Q: The target is the CRISPR type III-B/RAMP module-associated protein Cmr5 from Chromatiales: MSQIRSHQLAKAAFERVQARSKPQFEACQKAYGALAHKLPVLILQHGLAQATGFLLAKGKDEHIALLNDLAQVLGVPSSGNGDGEALHQRIIEADAAKTMLLTRQALDASGWLKRYVQGVLKVDATGESSFESAAGAE

The starting nanobody, numbered sequentially along its chain, is: EVQLVESGGGLVQPGRSLTLSCAASGFTFSFPIKGWYRQAPGKQRELVAAIHAGGKSYADSVKGRFTISRDNAKNSIYLQMNSLRPEDTALYYCAAMRLANDDRVPYWGQGTQVTVSS

Here is the predicted structure of the unmutated complex.
């Protein structure tokens, strides 16, 4: 029974990462992928609200795209402000029990996104987040 | 609102070079992927080249001959087209795109015609 939910998260994550493999997005795959590799750690170290808040506040295309993809994987419907903003709002309004549930689900979802970034986009696990590595970006 | 204006098209002989320019205005920072597409008569519009802070990409048919570049100070994007062939004849469009989900359709310019003929 728990495997069916995990497979639903995996399927949604696969579809989102496949969308990032389109030719017009090729030049930004490294930036997106580096951020996706960092997302599970951001959630673990800083908590879900701070991790999603960071992505929203940073506001660059790859940050918003990753937050939107996380929202899509978690099944959060769009409110017309983008899927990621709706997810963040839901997180900051959650009580303690809901926060624990959302955090577990987000760790699972971000884990699938990370795996598919490595497998589908071929962006290496050594691609560190924008927190640490602006080096090499011009 | 993003506005894109292409220029630099024309009639050139095979083997010659041409530089296309695209002046961008409006909220271009929200659409950080810029590109060139082309459409020959009776064919579908196809990606020629794309540029982002993280790199460049090219269609296989133009690799080694075409170069995309940008000048952030002028908010402009360029396509240097070398060793032009008759099959490069097309209407060339500048496009602005983003990675986020709500950008399903690029902003387009009106296009500039490139004709490669003897």
């Amino acid at each position: 029974m728990s495997q069916i939910r995990s497979h639903q998260l995996a399927k949604a994550a696969f579809e989102r990462v496949q969308a990032r493999s389109k030719p017009q997005f090729e030049a930004c795959q490294k930036a997106y992928g580096a951020l996706a590799h960092k997302l599970p750690v951001l959630i673990l170290q800083h908590g879900l609200a701070q991790a999603t808040g960071f992505l929203l506040a940073k506001g660059k295309d790859e940050h918003i795209a990753l937050l939107n993809d996380l929202a899509q994987v978690l099944g959060v419907p769009s409110s017309g402000n983008g899927d990621g903003e709706a997810l963040h709002q839901r997180i900051i309004e959650a009580d303690a029990a809901k926060t624990m549930l959302l955090t577990r689900q987000a760790l699972d979802a971000s884990g699938w996104l990370k795996r598919y970034v490595q497998g589908v986009l071929k962006v290496d696990a050594t691609g560190e987040s924008s927190f640490e590595s602006a080096a090499g970006a011009e | 609102e993003v506005q894109l204006v292409e220029s630099g098209g024309g009639l050139v002989q095979p083997g010659r070079s041409l530089t296309l320019s695209c002046a961008a205005s409006g909220f271009t920072f929200s659409f950080p992927i810029k590109g060139w597409y082309r459409q020959a008569p009776g064919k579908q519009r196809e990606l020629v080249a794309a540029i982002h802070a993280g790199g460049k990409s090219y269609a296989d048919s133009v690799k080694g001959r075409f170069t995309i570049s940008r000048d952030n100070a002028k908010n402009s994007i360029y396509l240097q087209m070398n060793s032009l062939r008759p099959e490069d004849t097309a209407l060339y469009y500048c496009a602005a795109m983003r990675l986020a989900n709500d950008d399903r359709v690029p902003y387009w310019g009106q296009g500039t015609q490139v004709t490669v003929s003897s």

A: Every structure and outcome here is predicted, and none is measured.

Q: Is binding preserved in the nanobody mutant with A53→F and G54→H in CDR2 and A100→L in CDR3?

A: No, predicted binding is greatly reduced. A53 and G54 hardly engage the target, but A100 rests against target I64 and A65, with a backbone hydrogen bond to D61. Leucine may crowd that spot, though the mutant has no reliable pose to confirm it.

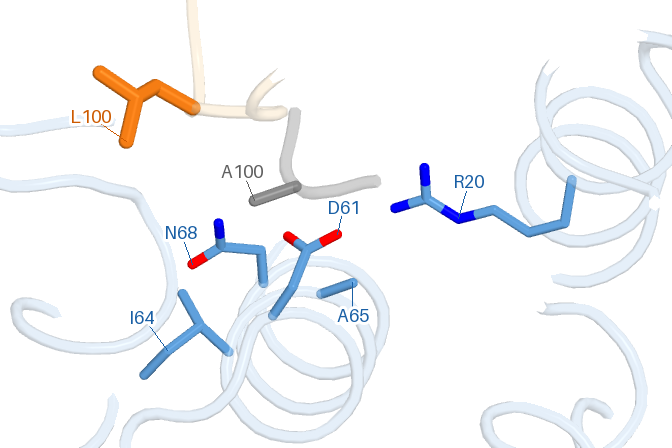
A100→L is overlaid on the earlier pose near target D61, I64 and A65, with the old side chain gray, the new one orange and target residues blue. Each close-up shows one of several predicted models, with close polar atoms joined by dashes; only those that persist from model to model count as bonds in the text.

Q: How is binding affected by P32→A and I33→S in CDR1, with H52→V in CDR2?

A: Very negatively, in the prediction, and no convincing complex forms. Originally P32 touches target D61, I33 covers target F25 and C28, and H52 also meets C28. Smaller side chains, including a polar serine, plausibly leave this hydrophobic patch poorly covered.

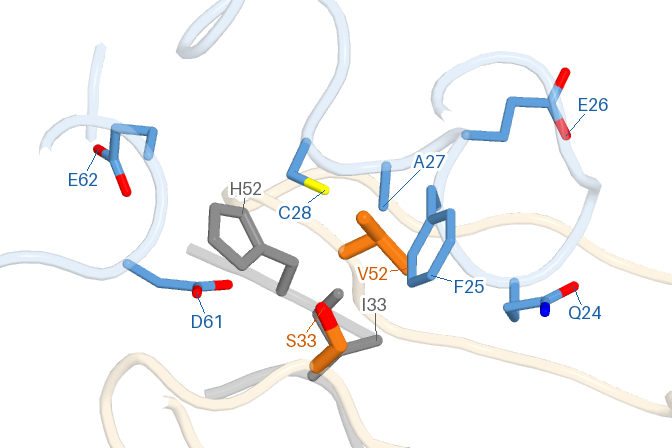
I33→S and H52→V are overlaid on the earlier pose near target F25, C28 and D61.

Q: Compared with the incumbent, still the starting design, does the mutant with H52→L, A53→Y and L99→W bind better?

A: No, predicted binding declines sharply. In CDR3, L99 nestles among target R20, F25, C28, Y32, E62 and A65, while its backbone hydrogen-bonds to R20 and D61. Tryptophan may be too large for this pocket, but the pose is uncertain and the CDR2 substitutions could contribute.

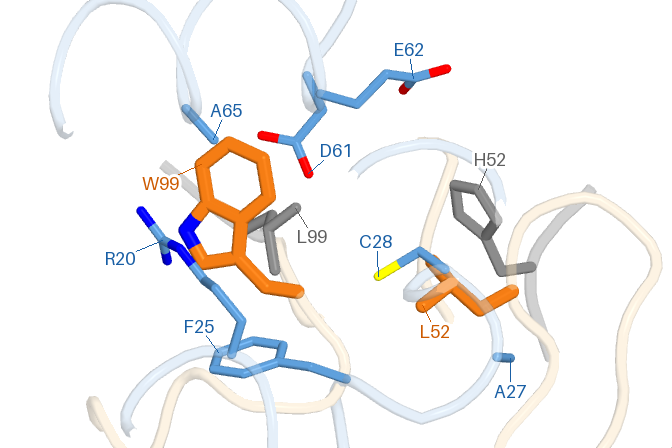
L99→W and H52→L are overlaid on the earlier pose near target R20, F25, C28 and A65.

Q: Should the CDR3 pair M97→Y and N101→Y be avoided?

A: On this background, yes: computed binding drops steeply. M97 lies against target Q24, and N101 hydrogen-bonds to target R16 and R20. Two large rings may disturb that arrangement, but without a dependable pose neither can be singled out.

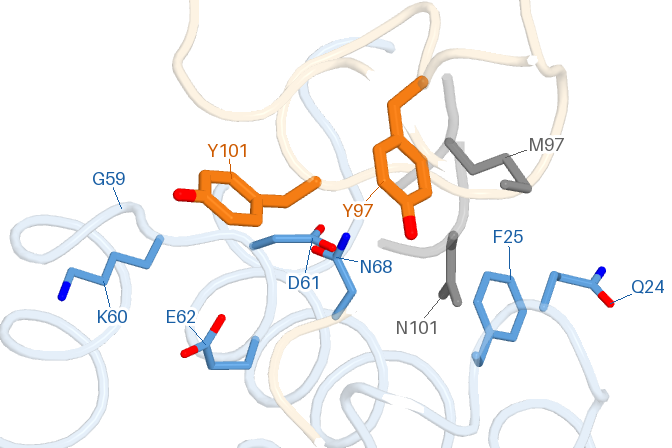
N101→Y and M97→Y are overlaid on the earlier pose near target Q24, F25 and D61.

Q: If we make H52→Y, G55→S and N101→Y, do we lose affinity?

A: No, we gain predicted affinity, and this mutant becomes the incumbent. Where histidine meets only target C28, Y52 spans A27, C28, D61 and E62 and hydrogen-bonds to E62. Nearby, S55 settles against target A27, which glycine only grazes. Y101 trades the bonds to the two arginines for a backbone bond to target N81. The longer, polar-tipped ring at 52 is a plausible source of the gain, though it isn't tested alone.

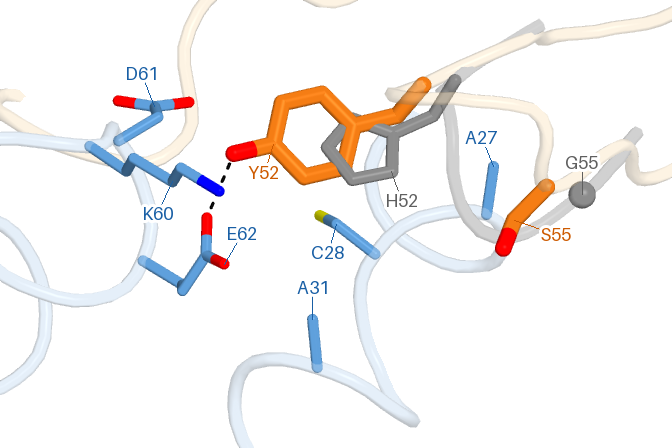
H52→Y and G55→S are shown with target A27, C28, D61 and E62.

Q: Would swapping the incumbent for its mutant with K56→T, M97→Y and V105→F improve our hit?

A: No, it's a large predicted setback. Position 56 in CDR2 only brushes target A27 either way, and 105 in CDR3 has no lasting contact. Y97 reaches target F25 as well as Q24. The pose shifts, but these contacts don't explain the loss.

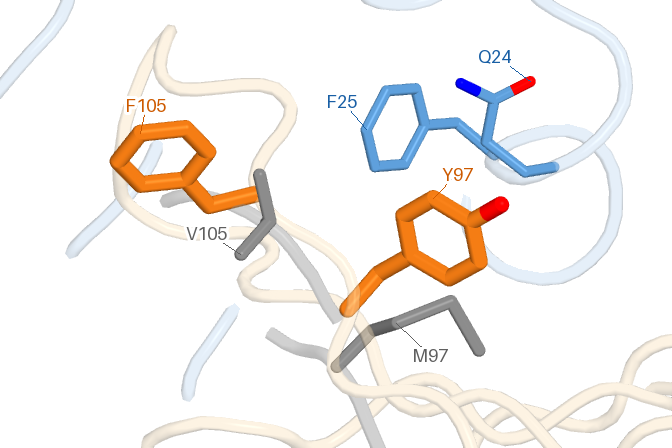
M97→Y and V105→F are shown with target Q24 and F25.

Q: Is binding preserved with F31→K in CDR1, plus M97→Y and D102→P in CDR3?

A: Preserved and improved, by prediction, so all three carry forward. K31 gains a hydrogen bond to the backbone of target G59. Y97 lies against target Q24 and F25 and bonds to Q24's backbone. P102 keeps the contact with target F25 but gives up aspartate's salt bridges to R16 and R20 and its bond to N81.

Around target D61, binder P32 loses contact, while R98 gains a salt bridge and Y52 bonds to the D61 backbone. Proline may stiffen CDR3 in a useful shape. Since Y97 also appears in two losing mutants, its value may depend on its neighbours.

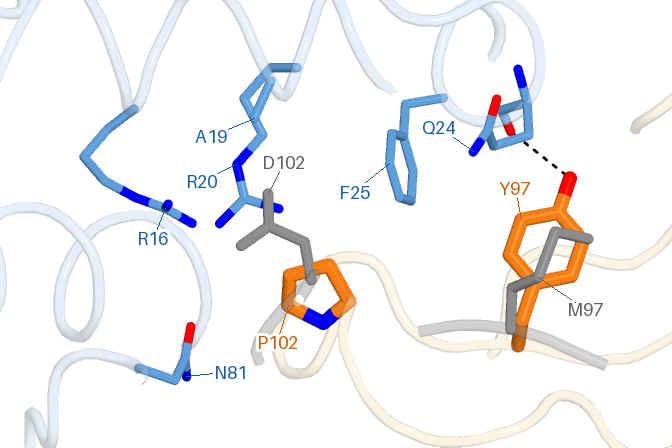
D102→P and M97→Y are shown with target R16, R20, Q24 and F25.

Q: How is binding affected by S55→L and K56→R in CDR2?

A: Modelled binding suffers badly. L55 only skims target A27, where serine sits snugly, and R56 adds no contact. Binder Y52 also loses target A27, and K31 loses its bond to target G59. Leucine may be too bulky to let the loop lie close.

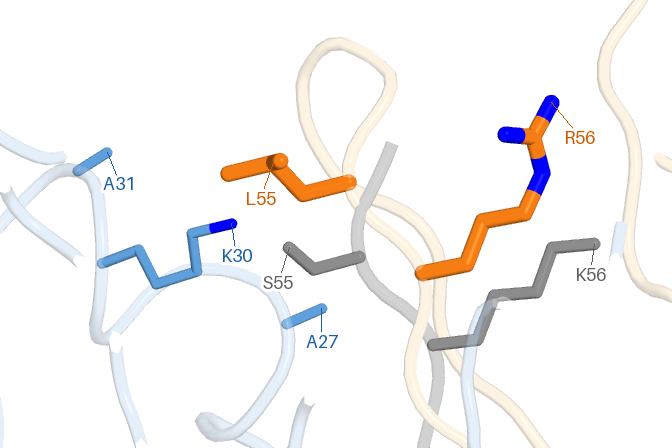
S55→L and K56→R are shown with target A27, K30 and A31.

Q: Compared with the incumbent, does the mutant with S55→T and A100→G bind better?

A: No, predicted binding is far weaker. T55 still touches target A27, but G100 loses alanine's contacts with target I64 and A65 and its bond to D61, keeping only a backbone bond to N68. Binder K31 loses its bond too, although Y52 gains one to the backbone of target E62. Removing alanine's methyl group probably costs packing and loosens the loop.

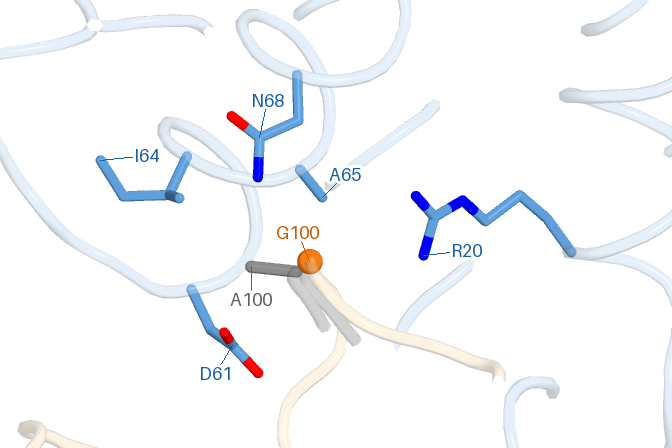
A100→G is shown with target D61, I64, A65 and N68.

Q: Should Y52→E with L99→M be avoided?

A: Yes, computed binding drops heavily, leaving no trustworthy pose. Glutamate replaces the ring beside target D61 and E62 with a negative charge they may repel. Flexible methionine may also fill the pocket at target F25 and Y32 less well than branched leucine.

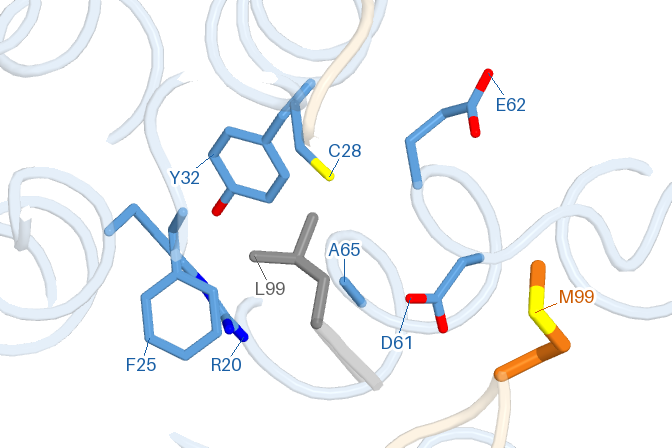
L99→M is overlaid on the earlier pose near target F25, C28 and Y32.

Q: If we make S57→Y in CDR2, with R98→V and A100→Y, do we lose affinity?

A: Yes, predicted affinity falls a long way, and the binder's placement is uncertain. Valine cannot keep R98's salt bridge to target D61. The tyrosines replace small residues lying against the target, S57 at E26 and A100 at I64 and A65, so crowding is also possible.

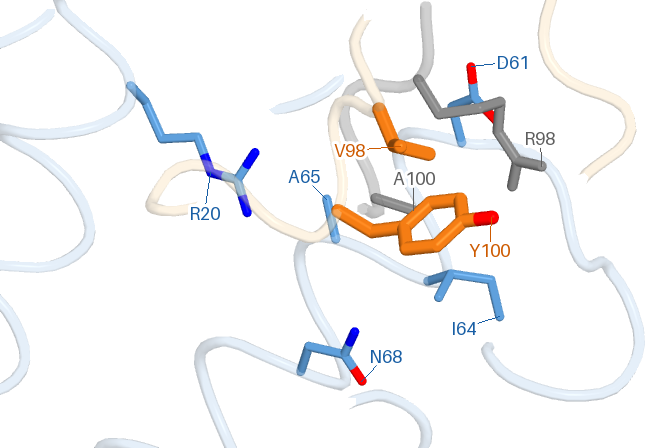
A100→Y and R98→V are shown with target D61, I64 and A65.

Q: Would the mutant with S57→F, L99→T and A100→Y be an improvement on the incumbent?

A: No, it's a major predicted setback, with no credible docking. Keeping R98 is not enough here. Rings again occupy two close-fitting positions, and threonine offers less hydrophobic surface to the pocket that L99 fills. Any of the three could be responsible.

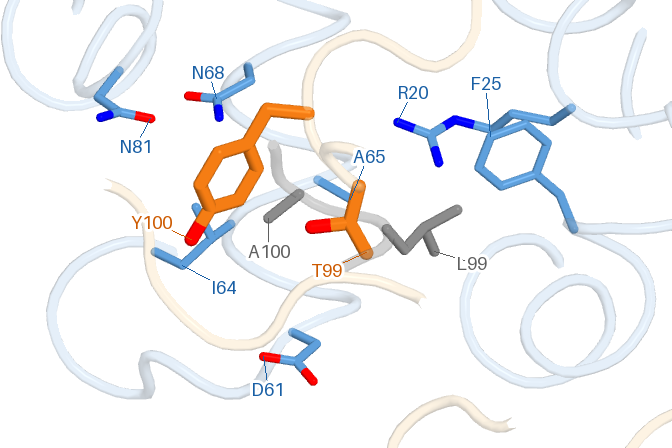
A100→Y and L99→T are shown with target R20, F25, I64 and A65.

Q: Is binding preserved with K31→G, Y52→V and L99→V?

A: No, it's predicted to be much reduced, and the pose is unresolved. All three side chains shrink. Valine at 52 lacks tyrosine's hydroxyl for bonding to target D61 and E62, and at 99 it probably reaches less deeply toward target C28 and Y32.

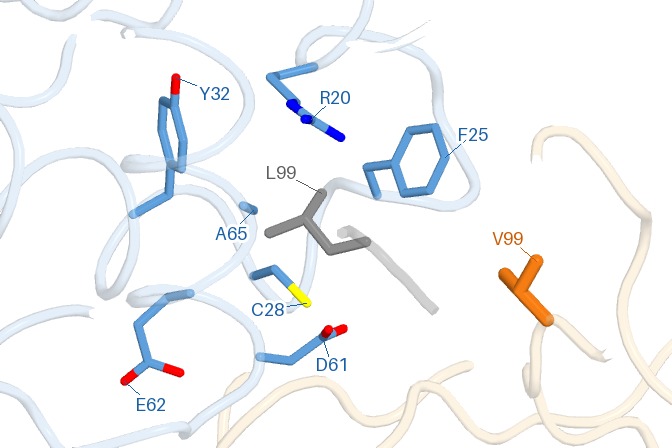
L99→V is overlaid on the earlier pose near target F25, C28 and Y32.

Q: How is binding affected by Y97→E, L99→T and A100→K?

A: The computed effect is strongly negative, with no well-defined complex. These CDR3 positions cover target F25, C28, Y32, I64 and A65, a largely nonpolar surface. Charged or polar replacements would likely pay to shed water there and get little in return.

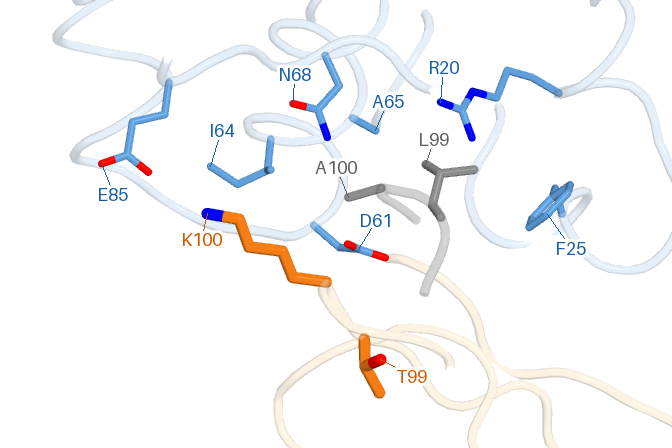
L99→T and A100→K are overlaid on the earlier pose near target F25, I64 and A65.

Q: Against the incumbent, do K34→M in CDR1 and A53→D in CDR2 improve binding?

A: Yes, predicted binding improves, and both are kept. The contacts don't explain why. Position 34 has no persistent target contact before or after, and D53 puts a negative charge near target E62, normally unfavorable. Binder K31 also loses its bond to target G59, and Y52 its contact with target A27. An effect within the nanobody itself is conceivable.

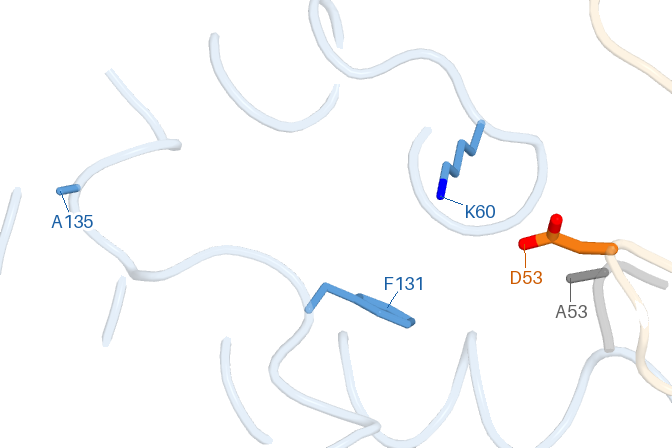
A53→D is shown with target K60, F131 and A135.

Q: Should Y97→P with R98→L be avoided?

A: Yes, modelled binding drops sharply. P97 still touches target Q24 and F25 but loses the hydrogen bond, and L98 loses the salt bridge to target D61. The backbones of L99 and A100 also let go of D61, and L99 slips off target Y32. A few new contacts, including a P102 backbone bond to target K22, don't compensate, suggesting that the network around D61 matters.

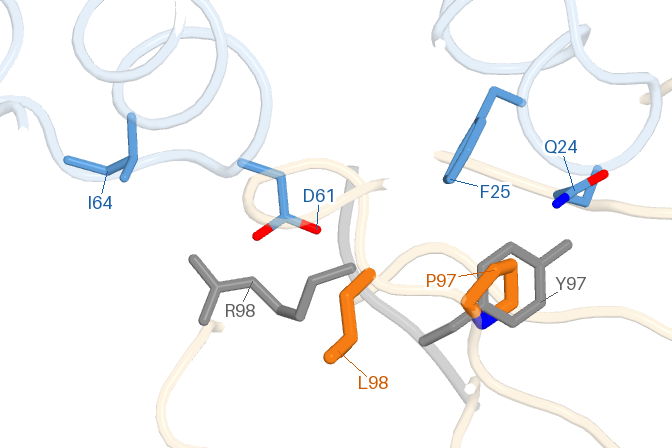
Y97→P and R98→L are shown with target Q24, F25 and D61.

Q: If we make Y97→I and V105→F, do we lose affinity?

A: Yes, predicted affinity falls, though less drastically. I97 keeps contact with target Q24 and F25, but its side chain cannot hydrogen-bond to Q24's backbone. That may explain the loss, although F105, which makes no stable target contact, could act indirectly: both mutants carrying it lose ground.

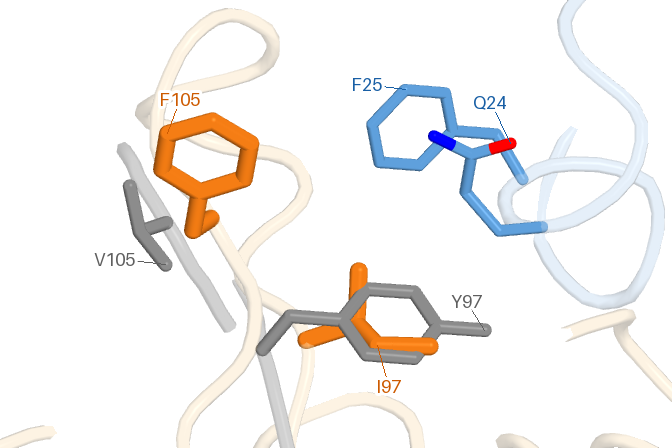
Y97→I and V105→F are shown with target Q24 and F25.

Q: Which design is best overall?

A: The incumbent carrying F31→K, K34→M, H52→Y, A53→D, G55→S, M97→Y, N101→Y and D102→P. It is predicted to bind far better than the start, with a confidently modelled interface.

Its sequence is: EVQLVESGGGLVQPGRSLTLSCAASGFTFSKPIMGWYRQAPGKQRELVAAIYDGSKSYADSVKGRFTISRDNAKNSIYLQMNSLRPEDTALYYCAAYRLAYPDRVPYWGQGTQVTVSS

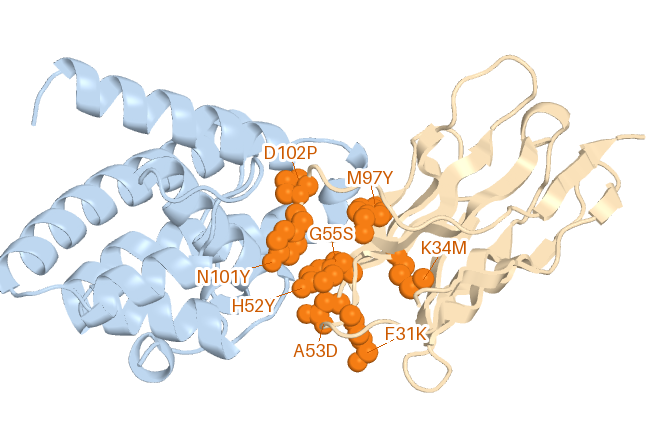
The whole final complex is shown with the target pale blue, the binder pale orange and side chains that differ from the start as orange spheres.

Q: What does this target want from a binder?

A: The predictions favor a close-fitting CDR3. Leucine at 99 fills the pocket formed by target R20, F25, C28, Y32, E62 and A65. Alanine at 100 fits against target I64 and A65, with backbone bonds to D61, N68 and N81. Arginine at 98 pairs with target D61, tyrosine at 97 covers target Q24 and F25, and proline at 102 rests on target R20 and F25.

Elsewhere they favor tyrosine at 52, bonding to target D61 and E62, and small serines at 55 and 57 against target A27 and E26. Hydrophobic I33 meets target F25 and C28, and framework L47 meets target P23 and Q24.

They disfavor resizing L99 or making it polar, glycine or bulk at 100, aliphatic or acidic residues at 52, bulk at 55 or 57, and losing R98. Because every mutant combines substitutions, each of these single-position preferences is an inference.